A methionine stands out on the helical surface of the target, a hemerythrin family protein from Sulfuritalea sp., offering a flexible, oily side chain in a site otherwise rich in acidic residues.

The target sequence is: MNHDLLLGLPEIDSEHRALFAQLDRLIGKPQSHSVAEPFSEILSQLGRQIDAHFVSEESLLKACDMPPEELAEHMSAHEEILEQYTRLNLDLMAGKAIGQQSILKMVRGWIVDHVHQYDSRIRQYVSLSEEQ

The starting design, an 81-residue minibinder, is: MEEKEEEEEEEEVKRKKRANFRAMGNPFFFALYIFSRAGKRAKKGGGSPRGERFYRRLKRLYFEASSIFSKAKKEAEKEEQ

All structures here are models, and the effects on binding are computed estimates that no experiment has checked.

That methionine is the target's Met93, which lies near Leu90 at one end of the site; Asp51, Glu58, Glu79 and Glu83 make an acidic stretch farther along. The binder lays two helices across this surface. Each round makes one or more swaps in the binder and compares the result with the reference, the best design so far, which at first is the starting design.

## Round 1: position 26

Asn26→Leu changes a residue in the binder's first helix that rests against the target's Glu41. The predicted effect is positive, and this design becomes the reference. Leucine keeps the same partner, so the contacts alone do not explain the gain. It may pack better against the hydrocarbon part of the glutamate, and it generally suits a helix better than asparagine.

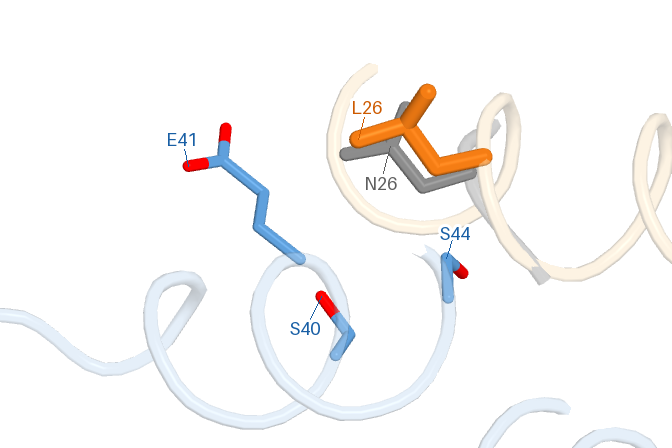
Asn26→Leu near target Ser40, Glu41 and Ser44, with the old side chain gray, the new one orange and target residues blue. Dashes in these pictures mark polar contacts in a single prediction; the text goes by what most predictions agree on, which may be fewer bonds.

## Round 2: position 65

On the second helix, Ala65→Thr replaces a small residue that touches the target's Met93. The swap is predicted to be very harmful, and the model no longer places the binder reliably. Threonine adds a branch and a hydroxyl close to the backbone, probably too much for a snug, nonpolar spot.

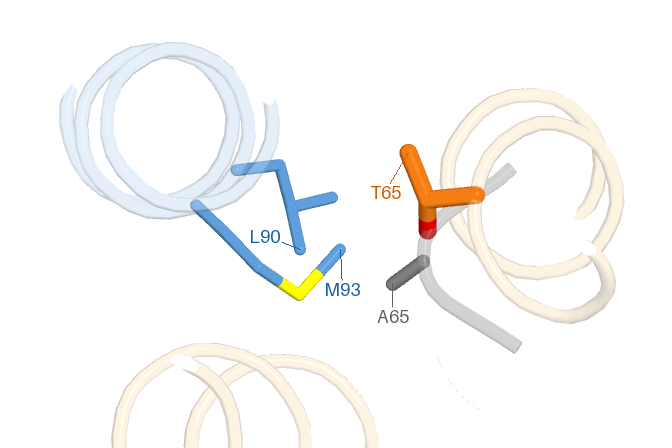
Ala65→Thr with target Leu90 and Met93.

## Round 3: position 58

Leu58→Tyr alters a second-helix residue lying against the target's Glu83 and Thr86. Its predicted effect is strongly negative. No trustworthy arrangement of the complex emerges, perhaps because the long, rigid ring and its hydroxyl cannot fit a space that suits leucine.

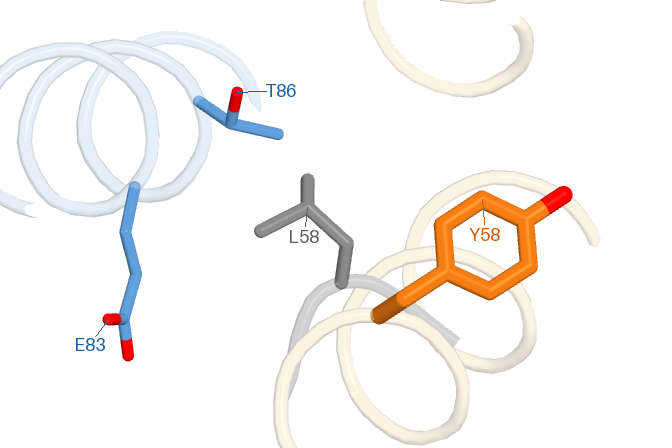
Leu58→Tyr, laid onto the earlier design's pose, with target Glu83 and Thr86.

## Round 4: position 19

Ala19→Ser falls in the first helix, where the alanine has no consistent contact with the target. It is predicted to be harmless but no improvement, so the reference stays. Serine finds no steady partner either, as fits a position outside the interface.

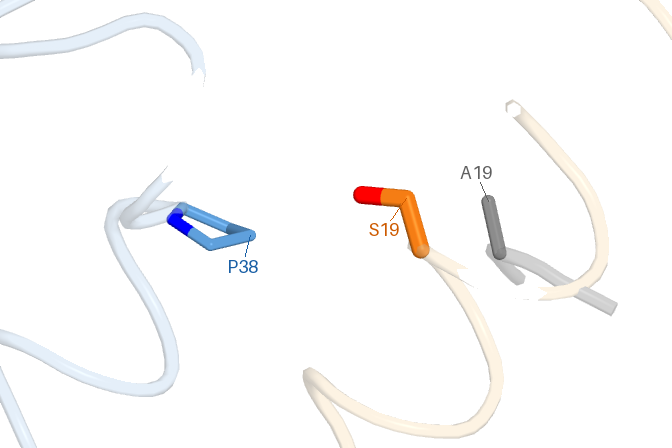
Ala19→Ser with target Pro38.

## Round 5: position 41

Arg41→Phe removes a first-helix arginine that forms salt bridges with the target's Glu58 and Glu79 and leans on Met75 and Glu79. The predicted effect is severely negative, leaving the binder's placement uncertain. An uncharged ring cannot pair with carboxylates, so this acidic patch likely loses an important counter-charge.

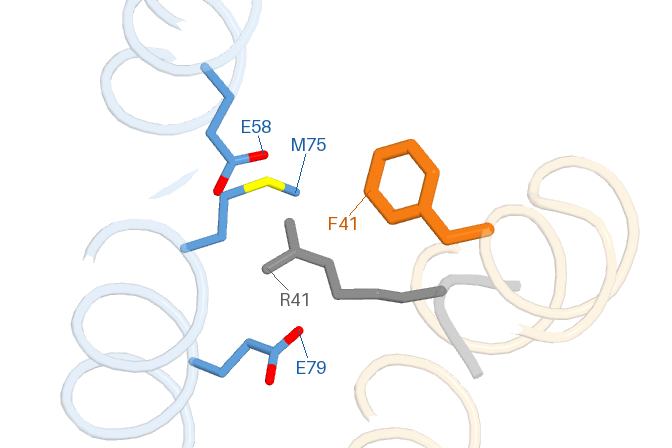
Arg41→Phe with target Glu58, Met75 and Glu79.

## Round 6: position 37

One helical turn earlier, Arg37→Ser shortens a residue that packs against the target's Asp51 and forms a salt bridge with it. The predicted effect is neutral, and the reference keeps arginine. Serine hydrogen-bonds to Asp51, while the binder's Arg41 gains a salt bridge to that aspartate and gives up its packing against target Met75 and Glu79. This rearrangement may make up for the missing charge.

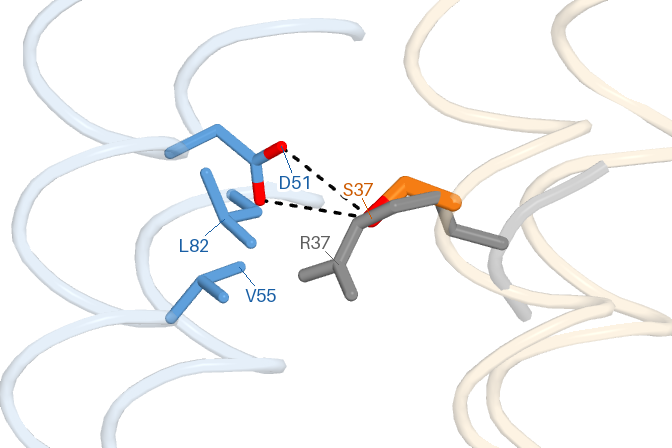
Arg37→Ser with target Asp51, Val55 and Leu82.

## Round 7: position 64

Glu64→Asp trims a second-helix side chain that lies on the target's Leu90. The change is predicted to be harmful. Aspartate makes no lasting contact, and the binder's neighboring Ala65 shifts from target Met93 to Leu90. With the charge unchanged, the likely loss is the extra carbon that lets glutamate cover the leucine.

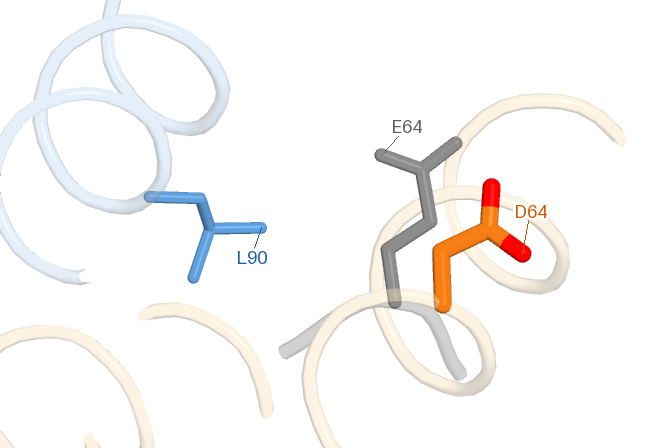
Glu64→Asp with target Leu90.

## Round 8: position 58

Leu58→Glu returns to the leucine that sits on the target's Glu83 and Thr86. Here the predicted effect is sharply negative, with no dependable binding pose. A carboxylate would probably be repelled by Glu83 and costly to bury. Taken with the tyrosine result, this suggests a need for a nonpolar side chain of moderate size.

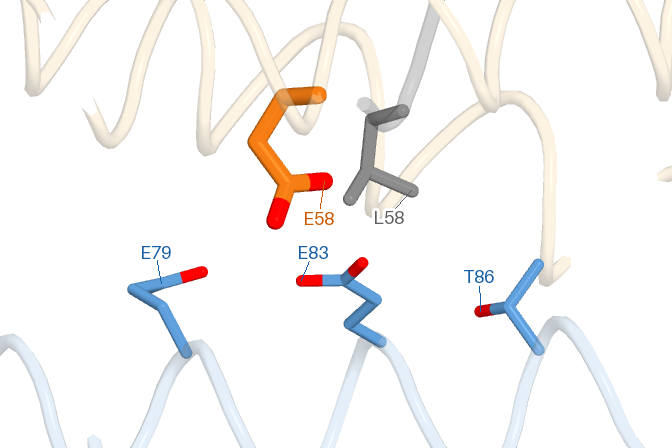
Leu58→Glu with target Glu79, Glu83 and Thr86.

## Round 9: positions 31 and 61

Ala31→Val and Leu61→Ile come together, one on each helix. The alanine only grazes the target's Thr86, while the leucine packs against Thr86 and Arg87. The pair is predicted to be helpful, and both swaps enter the reference.

Val31 now rests on Thr86, and Ile61 on the target's Arg87 and Leu90. The binder's Phe30, Phe54 and Phe69 also reach target Asn89, Leu82 and Met93 respectively, although binder Ile34 loses Leu82. The branched side chains plausibly fill the middle of the interface better, but neither can be credited alone.

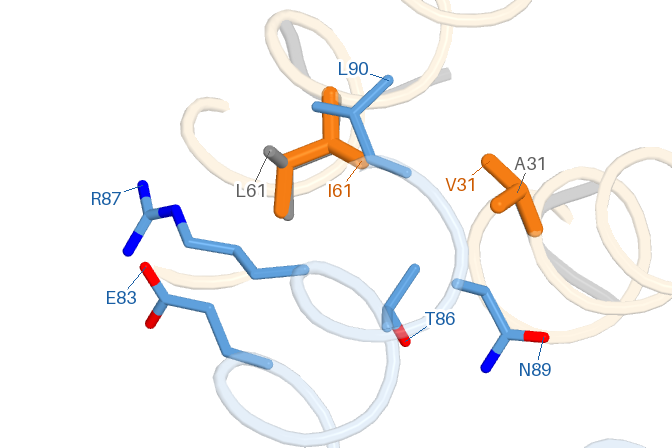
Ala31→Val and Leu61→Ile with target Glu83, Thr86, Arg87, Asn89 and Leu90.

## Round 10: position 31

Val31→Tyr enlarges the residue that now meets the target's Thr86. It is predicted to be highly harmful, and the complex has no convincing pose. A space that accepts alanine or valine is probably too shallow for tyrosine's ring.

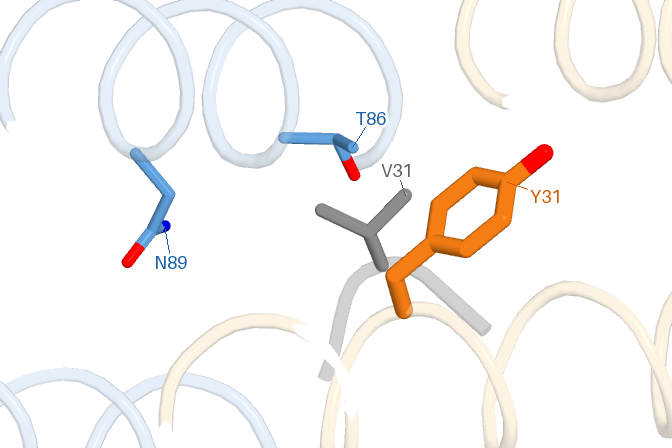
Val31→Tyr with target Thr86 and Asn89.

## Round 11: positions 50 and 64

Arg50→His and Glu64→Gly both change the second helix. The arginine brushes the target's Ala72, Glu73, Ser76 and Glu79, and the glutamate covers Leu90. Together their predicted effect is strongly negative.

Histidine settles against Ser76 and Glu79, but glycine has no stable contact. The binder's Phe30 also slips off target Arg48 and Thr86 and gains Ser44. Losing the side chain at 64 echoes the aspartate result, and glycine tends to loosen helices, though losing arginine's charge near the target's acids could contribute too.

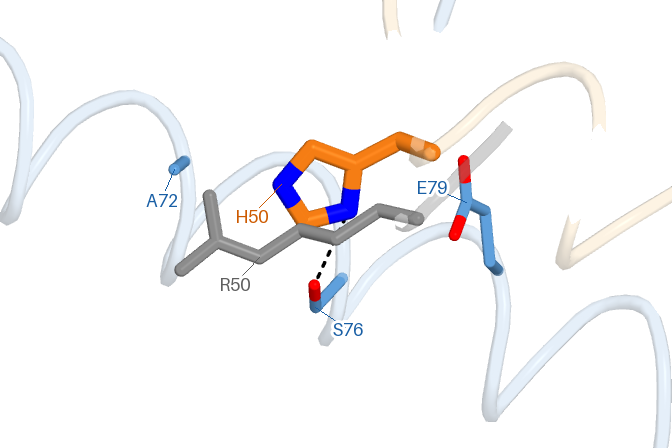
Arg50→His, with the old binder laid onto the new pose, near target Ala72, Ser76 and Glu79.

## Round 12: position 57

Arg57→Ile replaces a second-helix residue that both packs on the target's Glu83 and pairs with its charge. The swap is predicted to be harmless, though with no gain it is not kept. Isoleucine preserves the packing without the salt bridge, suggesting that this ion pair adds little.

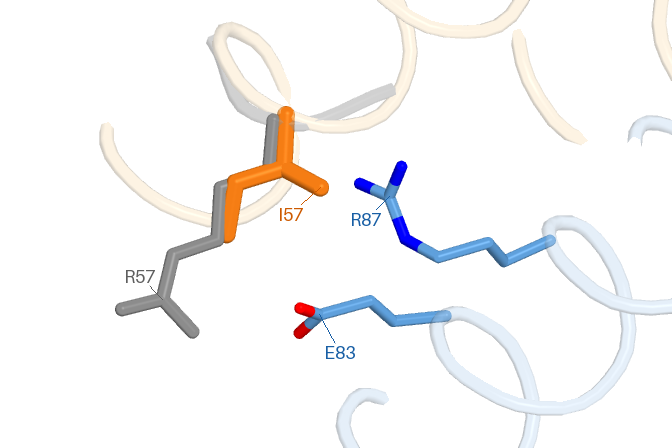
Arg57→Ile with target Glu83 and Arg87.

## Round 13: position 20

Asn20→Glu adds a charge to the first helix, at a residue with no regular target partner. The predicted effect is negligible, and the reference is unchanged. Glutamate also stays clear of the target, presumably facing solvent.

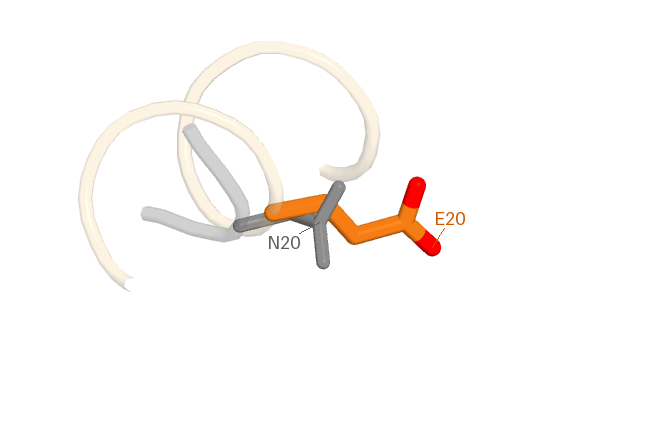
Asn20→Glu, with no target residue close enough to be drawn.

## Round 14: position 27

Pro27→Asn changes a first-helix residue nestled against the target's Ser40, Asn89 and Met93. This swap is predicted to be helpful and is carried into the reference. Asparagine hydrogen-bonds to Ser40 and Asn89 while still packing on Asn89 and Met93, and the backbone of binder Ala23 gains a hydrogen bond to Ser40. The amide likely satisfies polar groups that proline could only cover, outweighing the contacts lost from binder Phe30 to target Thr86 and from binder Phe69 to Met93.

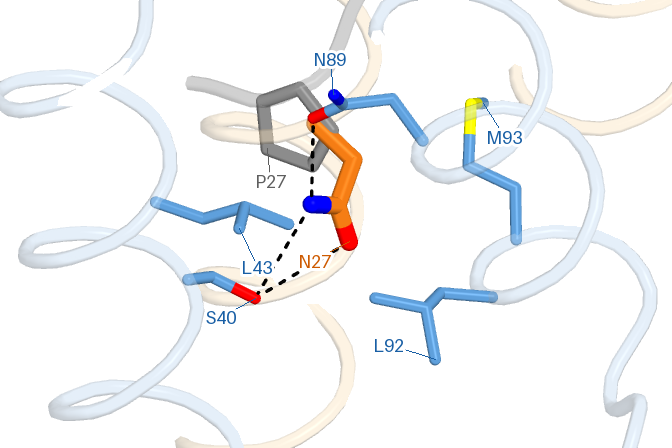
Pro27→Asn with target Ser40, Leu43, Asn89, Leu92 and Met93.

## Round 15: position 20

Asn20→Glu is tried on the updated reference, where the asparagine just skims the target's Ala36. Again the predicted effect is neutral, and asparagine stays. Glutamate makes no steady contact, so that faint touch seems dispensable.

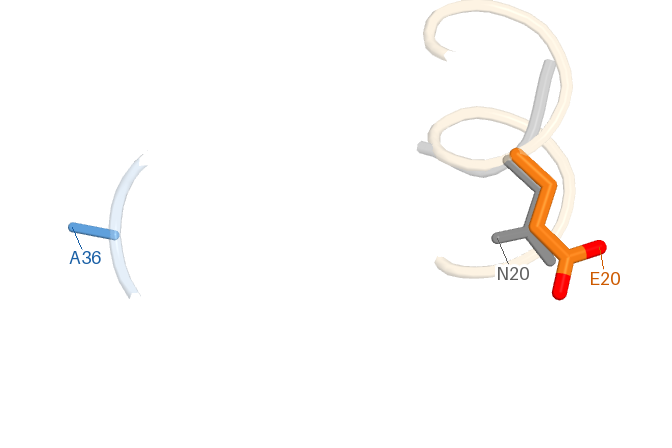
Asn20→Glu with target Ala36.

## Round 16: positions 26 and 51

Leu26→Phe is paired with Gly51→Ala on the second helix. The leucine lies against the target's Ser40 and Glu41, and the glycine makes only glancing contact with Glu79. The combination is predicted to be harmless, and neither swap is adopted. Phenylalanine keeps both of leucine's partners, while alanine has none. Position 26 seems to have room for a ring, though opposing effects of the two swaps could cancel.

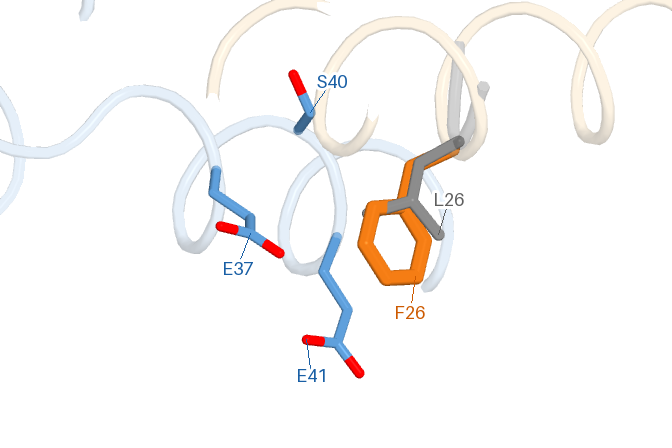
Leu26→Phe with target Glu37, Ser40 and Glu41.

## Round 17: position 64

Glu64→Ile puts a hydrocarbon in place of the acid resting on the target's Leu90. Little changes in the prediction, so the reference retains glutamate. Isoleucine packs on Leu90 too, which aspartate and glycine do not. Covering that leucine appears to matter more than carrying a charge.

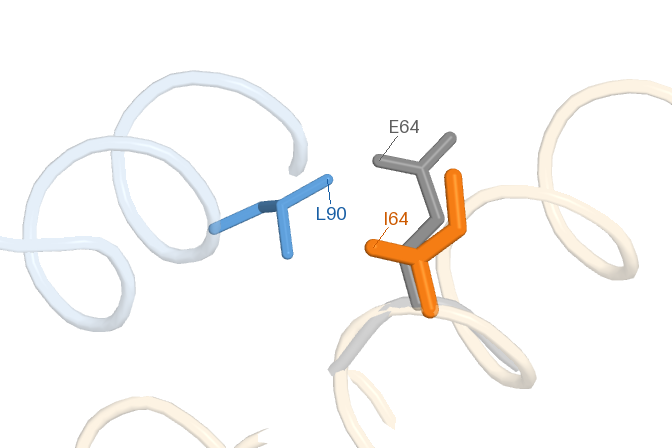
Glu64→Ile with target Leu90.

## Round 18: position 29

Phe29→Ser removes a first-helix ring that only lightly touches the target's Arg48. It is predicted to be harmless, without displacing the reference. Serine makes the same marginal contact, so the ring probably contributes little to the interface despite its size.

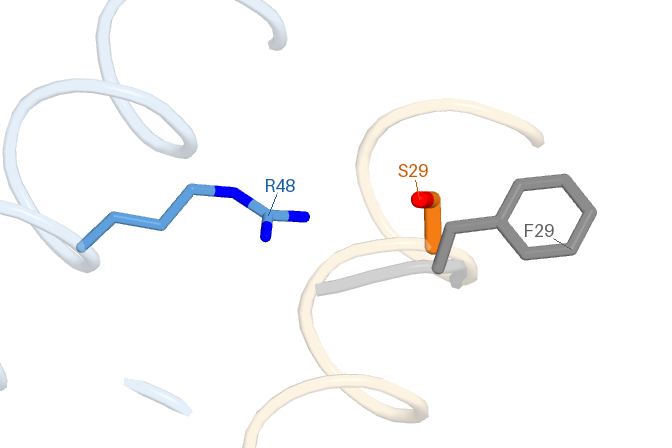
Phe29→Ser with target Arg48.

## Round 19: positions 34 and 50

Ile34→Lys and Arg50→Lys place a lysine on each helix. The isoleucine packs against the target's Asp51, while the arginine skirts Glu69, Ala72, Glu73, Ser76 and Glu79. The predicted effect is heavily negative, and the model cannot settle on a pose. Burying a charge at 34 is a plausible cause, even beside an aspartate. However, both designs that replace Arg50 fare badly, and neither separates its role from that of the accompanying swap.

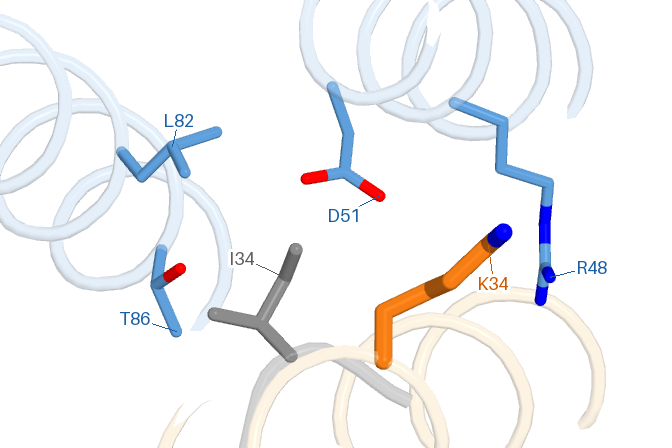
Ile34→Lys, laid onto the earlier design's pose, with target Arg48, Asp51, Leu82 and Thr86.

## The resulting design

The best design overall is the reference from round 14, carrying Asn26→Leu, Pro27→Asn, Ala31→Val and Leu61→Ile. It is predicted to be a large improvement on the start, and its interface is modeled with confidence.

Its sequence is: MEEKEEEEEEEEVKRKKRANFRAMGLNFFFVLYIFSRAGKRAKKGGGSPRGERFYRRLKRIYFEASSIFSKAKKEAEKEEQ

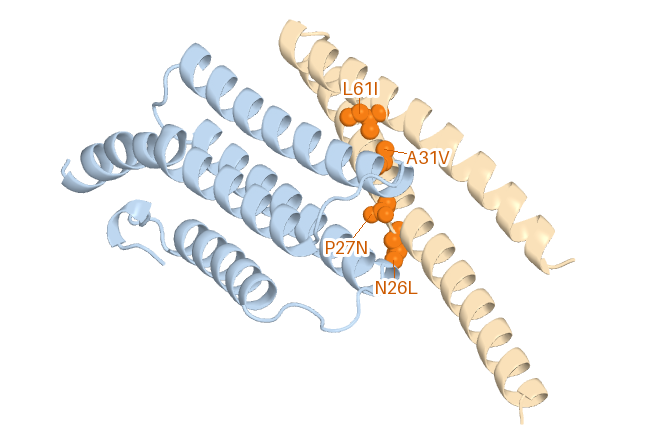
The whole final complex, with the target pale blue, the binder pale orange and side chains that differ from the start as orange spheres.

## What this target wants

The predictions favor closely fitted, nonpolar side chains along the target's Thr86, Leu90 and Met93. On the binder, that means leucine at 58, alanine at 65, valine at 31 together with isoleucine at 61, and enough reach at 64 to cover Leu90, whether from glutamate or isoleucine. Near the target's Ser40 and Asn89, they favor a hydrogen-bonding asparagine at binder position 27, with a hydrophobic residue at 26 against target Glu41.

At the acidic end, the binder's Arg41 appears to be the key counter-charge, pairing with target Glu58 and Glu79. Binder Arg37 and Arg57 are each more replaceable, and positions 19, 20 and 29 tolerate the swaps tried. The binder's Phe30 and Tyr33 lie against target Arg48, with Tyr33 also hydrogen-bonding to Asp51, but their importance is untested.

The predictions argue against tyrosine at binder positions 31 or 58, an acid at 58, threonine at 65, a shortened side chain at 64 and an uncharged ring at 41. Binder Ile34 and Arg50 are safest left alone, although the evidence for both comes only from paired swaps.